# Side-chain choices in a minibinder for an LmbE-family deacetylase

Our target is an N-acetylglucosaminyl deacetylase of the LmbE family, from Rathayibacter.

Here is the target sequence: MARALAIVAHPDDEVLGVGGTLASLSASGVEVFVAVACEGVGLRHGTASLDSVRARTSHAASLLGVSRCLFGSHGLDGRLLADQEQSEVVRYVERLIEEIRPQVVFTHASQDIHADHRSLRVAVLYASRTFVRPFLTELMLFETLSSTEQGFGITNAFRPNTFVDVSGHMSAKLAALSLYEEELGPFPHPRSREAVEGLAVVRGAQAGFNRAEAFEMVFSKRGSLCFNVS

And here is our starting binder, 83 residues long: SEEEADEEGELRMKGALVALRYMAEQDPNMRPVVRKFERVASKSLGGRPLEVSEEDEEEFARRAGEDPVELIAEFGKHLREAQ

The two are predicted to dock like this:
Amino acid sequence: MARALAIVAHPDDEVLGVGGTLASLSASGVEVFVAVACEGVGLRHGTASLDSVRARTSHAASLLGVSRCLFGSHGLDGRLLADQEQSEVVRYVERLIEEIRPQVVFTHASQDIHADHRSLRVAVLYASRTFVRPFLTELMLFETLSSTEQGFGITNAFRPNTFVDVSGHMSAKLAALSLYEEELGPFPHPRSREAVEGLAVVRGAQAGFNRAEAFEMVFSKRGSLCFNVS
Amino acid sequence: SEEEADEEGELRMKGALVALRYMAEQDPNMRPVVRKFERVASKSLGGRPLEVSEEDEEEFARRAGEDPVELIAEFGKHLREAQ
Repeated sequence: MARALAIVAHPDDEVLGVGGTLASLSASGVEVFVAVACEGVGLRHGTASLDSVRARTSHAASLLGVSRCLFGSHGLDGRLLADQEQSEVVRYVERLIEEIRPQVVFTHASQDIHADHRSLRVAVLYASRTFVRPFLTELMLFETLSSTEQGFGITNAFRPNTFVDVSGHMSAKLAALSLYEEELGPFPHPRSREAVEGLAVVRGAQAGFNRAEAFEMVFSKRGSLCFNVS
Repeated sequence: SEEEADEEGELRMKGALVALRYMAEQDPNMRPVVRKFERVASKSLGGRPLEVSEEDEEEFARRAGEDPVELIAEFGKHLREAQ
């Protein structure tokens, strides 16, 4: 059975960036995993418990058809993932990838303004070197509303070249996102329901789908060149 | 109290289930999602199934028809607040 792993920095990143794709993969029989590296960022002012944060994240993941949600336990001391030694983040990601042995990995876009997203992406790239983890055949990077687009052309833009049809899985994405509703903000907030739907419409139109999620493909390895007929 | 918090959590979970069932009536791809939610909910209740009475369905039906996402959001808010 093929395995897919989404490695994200914070709760809700998995839904925002790749939720429709995870639901689609699950529906097609792929075993889907989500790892949230820094769920501790959700502990604010000492009023939420670690169990509560993990419970909400696990419920959201289940609505996407995720088989198992994993937690990295970073951010418990209030520090960003980016404040950790990079070698620690790399070791975390390496253990995760070796445990799951996925064929497909998703993580944050190359030009995201959030330091945690960039720190995690670098660790995933290092852990995914083709001669070290040959079971990994595809690595894709997703955009995250309220972060990736906030570069405003000062950094290199998100440059998607891979699109997944999520027209049949937008309901699951919106249901999972609703578990985080108070963290999204009302329209015109970039994480509003309207903005999330609008992005999927634009990416769909870009690729000839009603709704799509878009990715930067870092690499794709094929043992032979075969074309799927849809 | 803890008893009141447990009752509130279960009520919010029922609202979310009614909302998900409404969404599944409109979108068959949501049917597996409903089944998964039912199993996860039951596990959080110690194996007891999450029962939605006729009164519960009447309580949530109009809201699910108007905005099912809002009902799910209430459950999410409850989970965040760490009963």

The site is mostly helical and comes from two stretches of the target. One presents Arg56, His59, Ser62 and Leu63. The other runs from Gly168 past a series of small or hydrophobic side chains to Glu181 and Glu182, joined by Arg193. The binder meets them mainly with its second and fourth helices.

Nothing here is measured in a lab: structures and effects alike come from a prediction model. We build each design on the best so far, the incumbent, and compare the two.

## 1. Position 75

We begin in the binder's fourth helix, with isoleucine in place of Phe75. This substitution is predicted to be very harmful. The phenylalanine rests against the target's His59 and Leu179, whereas the variant cannot be placed reliably. A shorter, branched side chain probably cannot fill in for the ring, so we keep phenylalanine.

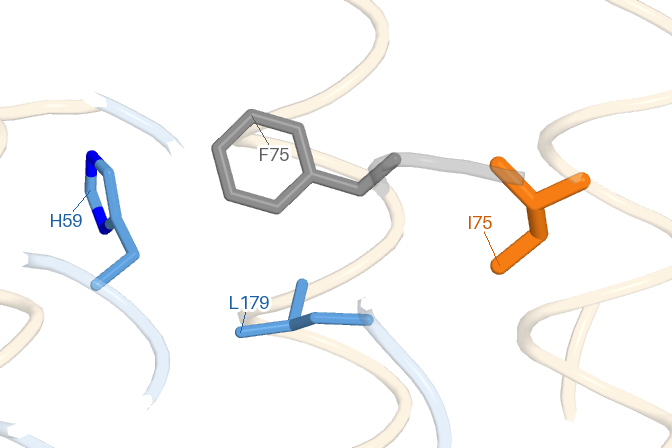
Isoleucine (orange) in place of Phe75 (gray), overlaid on the earlier pose, with target His59 and Leu179 in blue. Dashes in these pictures mark polar contacts in a single prediction; some don't hold up in repeat predictions, and the text doesn't count them.

## 2. Positions 36 and 77

Next come asparagine in place of Lys36, in the second helix, and arginine in place of Lys77, in the fourth. Together they are computed to be strongly favorable. Asparagine lies against target Ser62, as lysine does. Arginine gives position 77, previously without a steady partner, a salt bridge to target Glu181.

Meanwhile, the binder's Asp67 loses its bridge to target Arg193, and its Glu70 approaches the like-charged Glu181. We cannot divide the credit, and both substitutions enter the new incumbent.

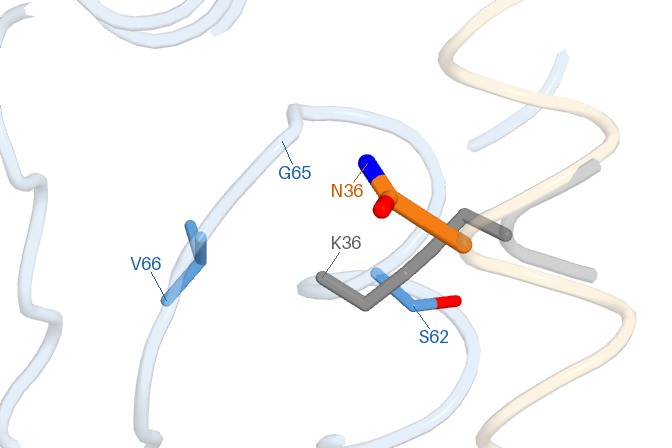
Asparagine in place of Lys36, with target Ser62, Gly65 and Val66.

## 3. Position 69

Tyrosine in place of Val69, in the fourth helix, is predicted to be beneficial. Valine only grazes the target's Ser178 and Arg193, while tyrosine settles against both and also reaches Leu174 and Ala175. The larger side chain seems to cover surface that valine leaves open. We carry it forward.

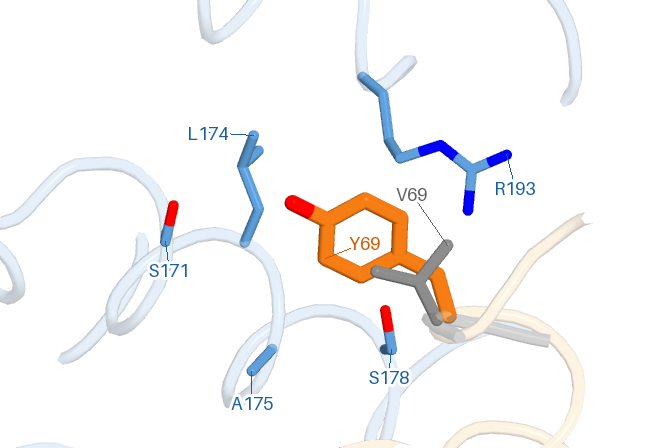
Tyrosine in place of Val69, with target Ser171, Leu174, Ala175, Ser178 and Arg193.

## 4. Position 76

Farther along that helix, we put valine in place of Gly76. The result is computed to be strongly unfavorable. Valine presses on target Arg56 and Leu179, which glycine hardly reaches, but the binder's Leu79 and Arg80 both lose their packing against Arg56. The added bulk may stop the helix from seating closely. Glycine stays.

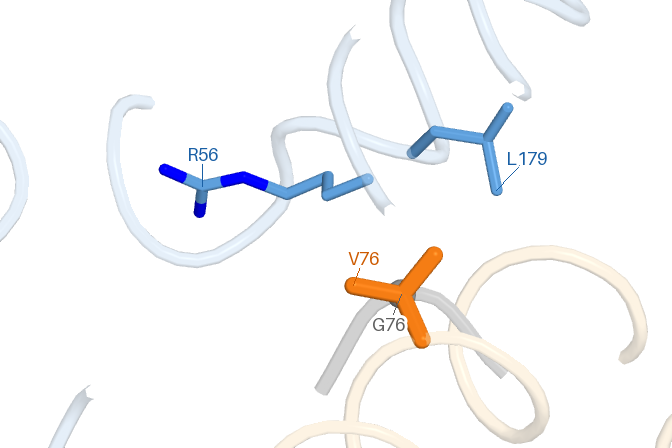
Valine in place of Gly76, with target Arg56 and Leu179.

## 5. Position 77

What about asparagine in place of Arg77? It is predicted to be neutral. The salt bridge to target Glu181 gives way to glancing contact with Glu181 and Glu182. So the bridge looks dispensable here, which hints that Asn36 matters more in the second design. The incumbent keeps its arginine.

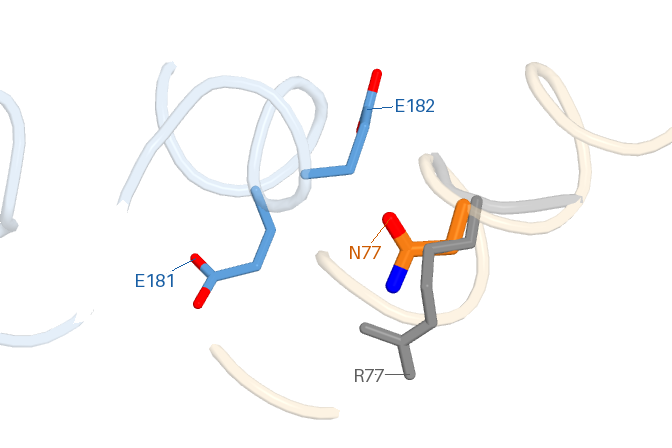
Asparagine in place of Arg77, with target Glu181 and Glu182.

## 6. Position 73

One helical turn earlier, arginine in place of Ala73 is predicted to be harmless, with no real gain. Alanine already touches target Glu181; arginine adds a salt bridge to it and contact with target Ser178. Perhaps the pairing only repays the cost of ordering and desolvating a long, charged side chain. We stay with alanine.

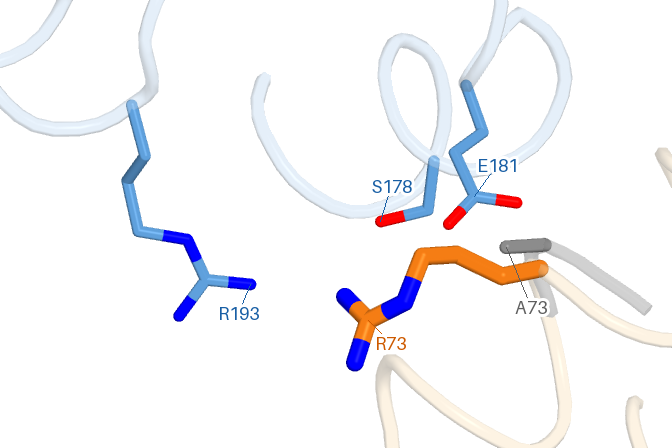
Arginine in place of Ala73, with target Ser178, Glu181 and Arg193.

## 7. Positions 36 and 76

Now we combine alanine in place of Asn36 with valine in place of Gly76. The pair is predicted to be severely deleterious. In the incumbent, Asn36 touches target Ser62 and hydrogen-bonds to its backbone, while Gly76 skims target Arg56 and Leu179. The variant has no trustworthy bound arrangement. Valine alone is already costly, so alanine's share is unknown, and we keep neither.

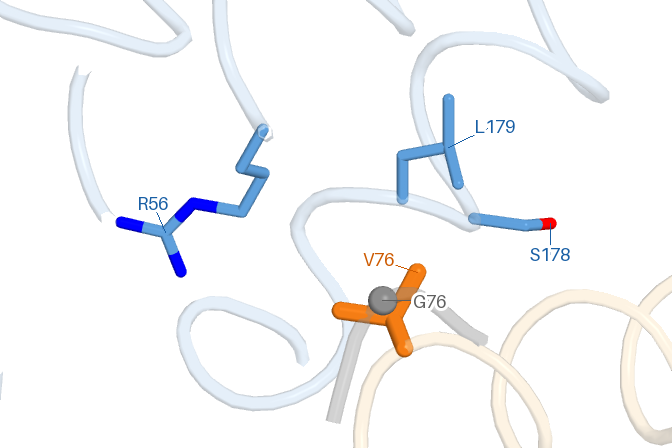
Valine in place of Gly76, with target Arg56, Ser178 and Leu179.

## 8. Positions 30 and 33

In the second helix, lysine in place of Met30 together with leucine in place of Val33 is computed to be highly unfavorable. Methionine covers target Ser171 and Ala172, and valine meets target Leu63; after the change, the binder's placement is uncertain. Burying a charge or crowding Leu63 could each be responsible. The incumbent stands.

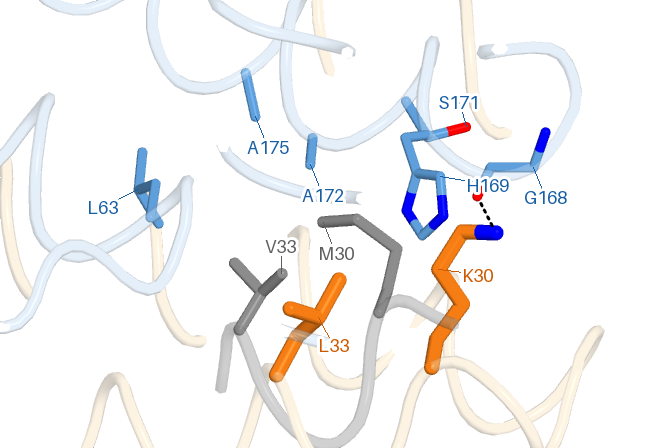
Lysine in place of Met30 and leucine in place of Val33, with target Leu63, Gly168, His169, Ser171, Ala172 and Ala175.

## 9. Position 41

Later in the same helix, leucine in place of Ala41 is predicted to be neutral. It turns a faint touch on target His59 into real packing, but the binder's Asn36 loses its hydrogen bond to the backbone of target Ser62. Gain and loss may cancel, and alanine remains.

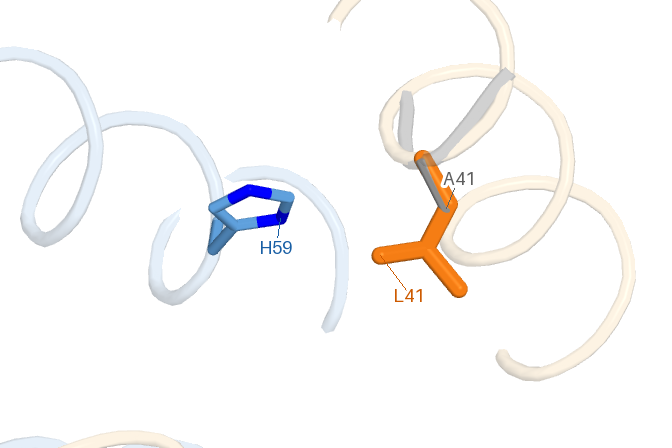
Leucine in place of Ala41, with target His59.

## 10. Position 69

Back in the fourth helix, we try leucine in place of Tyr69, which is predicted to be harmless. Leucine holds on to target Leu174, Ala175 and Arg193, and the binder's Ala73 takes over the contact with Ser178. Apparently this position needs hydrophobic reach more than an aromatic ring. With nothing gained, we retain tyrosine.

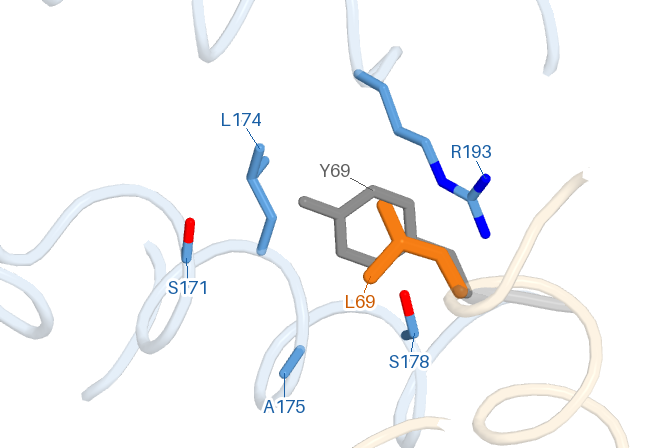
Leucine in place of Tyr69, with target Ser171, Leu174, Ala175, Ser178 and Arg193.

## 11. Positions 30 and 69

Here we have leucine in place of Met30 and valine in place of Tyr69. The combination is predicted to be very harmful. Leucine preserves the contacts with target Ser171 and Ala172, although the binder's Met23 comes away from Ser171. Valine gives up tyrosine's broad footprint and merely brushes target Ser178 and Arg193. Undoing the third design probably explains part of the drop, and leucine may add to it. Neither is kept.

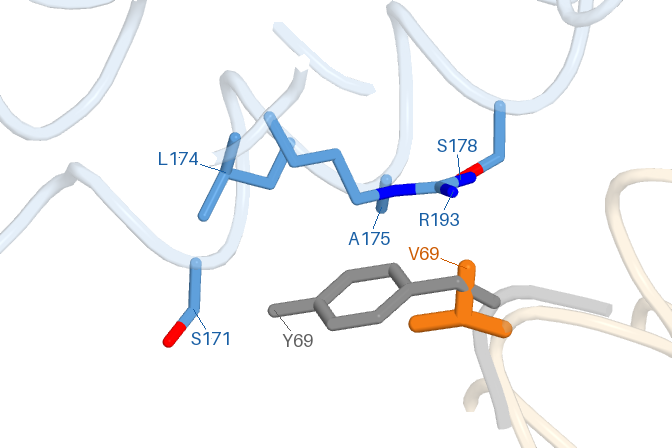
Valine in place of Tyr69, with target Ser171, Leu174, Ala175, Ser178 and Arg193.

## 12. Position 40

Serine in place of Val40, in the second helix, is predicted to be helpful. Where valine simply leans on target His59 and Ser62, serine hydrogen-bonds to both, and the binder's Ser44 also bonds to His59. A hydroxyl seems to suit these polar partners, even though the binder's Asn36 stops packing against Ser62 and its Leu79 leaves His59. This becomes the incumbent.

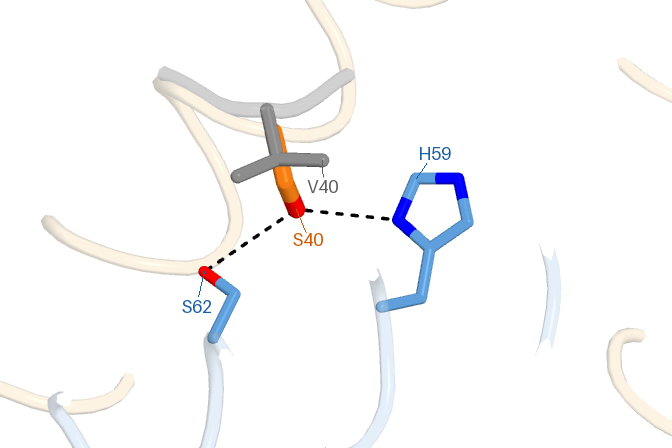
Serine in place of Val40, with target His59 and Ser62.

## 13. Positions 29 and 36

On the same helix, take valine in place of Asn29 with histidine in place of Asn36. This design is computed to be strongly unfavorable. The asparagines hydrogen-bond to the target's backbone at Gly168 and Ser62, respectively, and the variant finds no convincing fit. Valine's side chain cannot make such a bond, and histidine has a different geometry, so either might be at fault. Both asparagines stay.

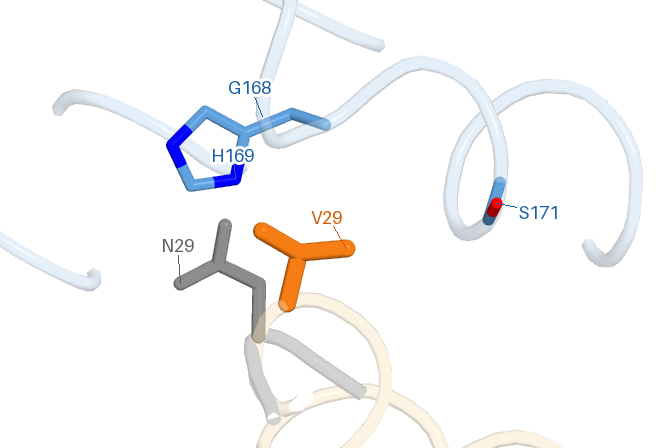
Valine in place of Asn29, overlaid on the earlier pose, with target Gly168, His169 and Ser171.

## 14. Position 30

With serine in place of Met30, the effect is predicted to be deleterious. Packing against target Ser171 and Ala172 becomes a hydrogen bond to Ser171. The binder's Val33 and Leu79 gain some packing, but its Asn29 and Ser40 lose their bonds to target Gly168 and Ser62. Serine is probably too small to replace methionine, which we keep.

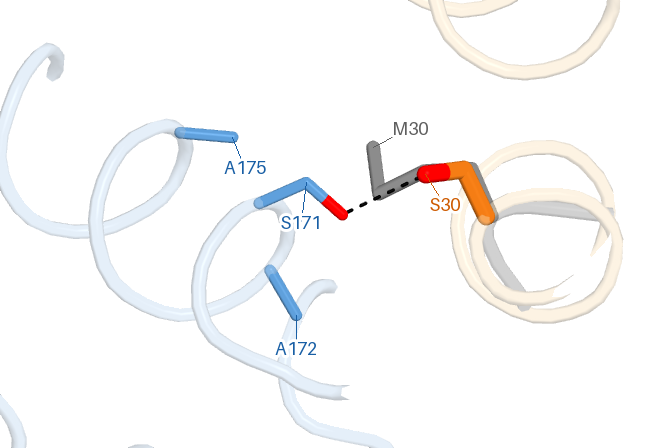
Serine in place of Met30, with target Ser171, Ala172 and Ala175.

## 15. Position 70

In the fourth helix, serine in place of Glu70 is predicted to be neutral. It removes a negative charge near target Glu181 and makes no lasting contact itself. The binder's Leu79 regains target His59, while its Ser40 loses the bond to Ser62. Any repulsion may be mild, perhaps screened by water. The incumbent is unchanged.

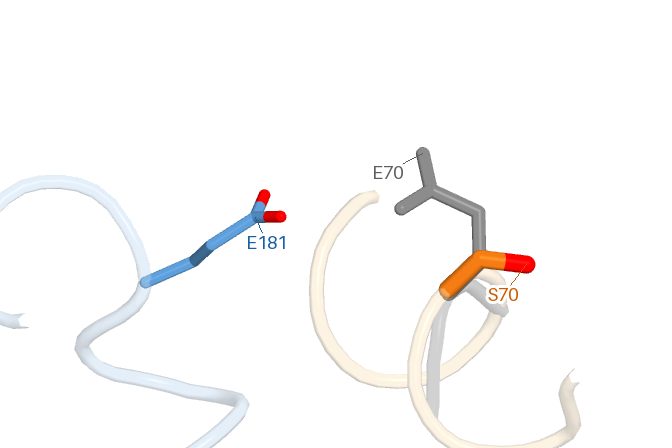
Serine in place of Glu70, with target Glu181.

## 16. Position 79

Near the end of that helix, tyrosine in place of Leu79 is computed to make no appreciable difference. Leucine contacts target Arg56; tyrosine extends to Ser52, Ala55 and His59 as well, hydrogen-bonding to the histidine. However, the binder's Arg80 leaves Arg56, losing both packing and a like-charge encounter, and its Ser40 loses the bond to target Ser62. These shifts may balance out, and leucine stays.

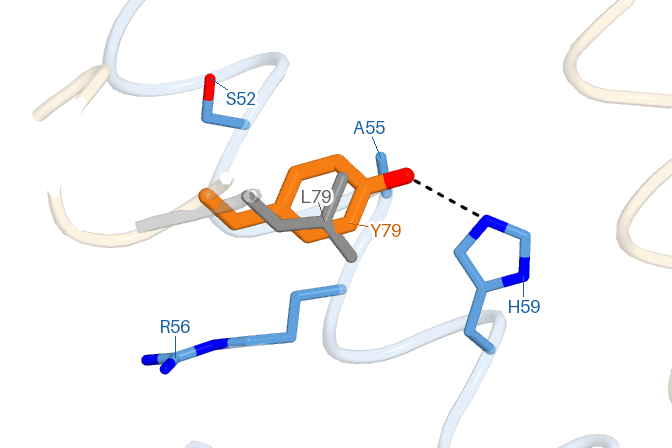
Tyrosine in place of Leu79, with target Ser52, Ala55, Arg56 and His59.

## What this target wants

Our best design is the twelfth, carrying Asn36, Ser40, Tyr69 and Arg77. It is computed to be far more favorable than the start, and its interface is predicted with confidence.

Here is its sequence: SEEEADEEGELRMKGALVALRYMAEQDPNMRPVVRNFERSASKSLGGRPLEVSEEDEEEFARRAGEDPYELIAEFGRHLREAQ

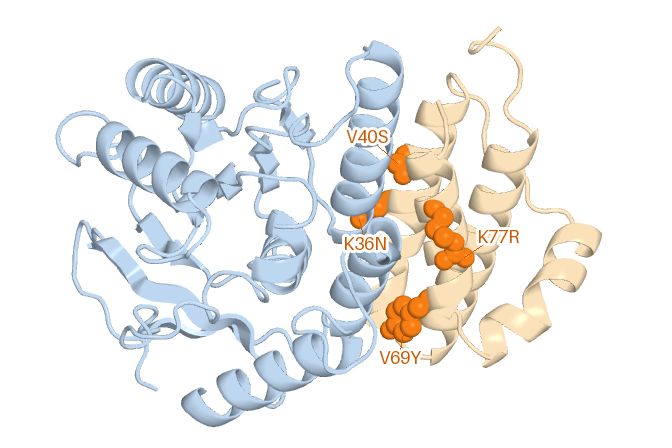
The whole final complex, with the target pale blue, the binder pale orange and side chains that differ from the start as orange spheres.

On the binder's fourth helix, the predictions favor close packing: tyrosine or leucine at 69 to reach target Leu174 and Ala175, phenylalanine at 75 against His59 and Leu179, and tiny glycine at 76.

On its second helix, they favor methionine at 30 over target Ser171 and Ala172, and serine at 40 bonding to His59 and Ser62. Asparagines at 29 and 36 appear to suit the target's backbone, though neither is tested alone. The binder's Leu20, Val33 and Phe37 surround target Leu63, and its Ile72 lies against Ala175, Ser178 and Leu179, but their individual contributions are also untested.

The predictions argue against valine at 69 or 76, isoleucine at 75 and serine at 30. They are largely indifferent to charge adjustments around target Glu181, and to extra bulk at binder positions 41 and 79. What they favor is a side chain sized to its space, with hydrogen bonds that leave the main packing intact.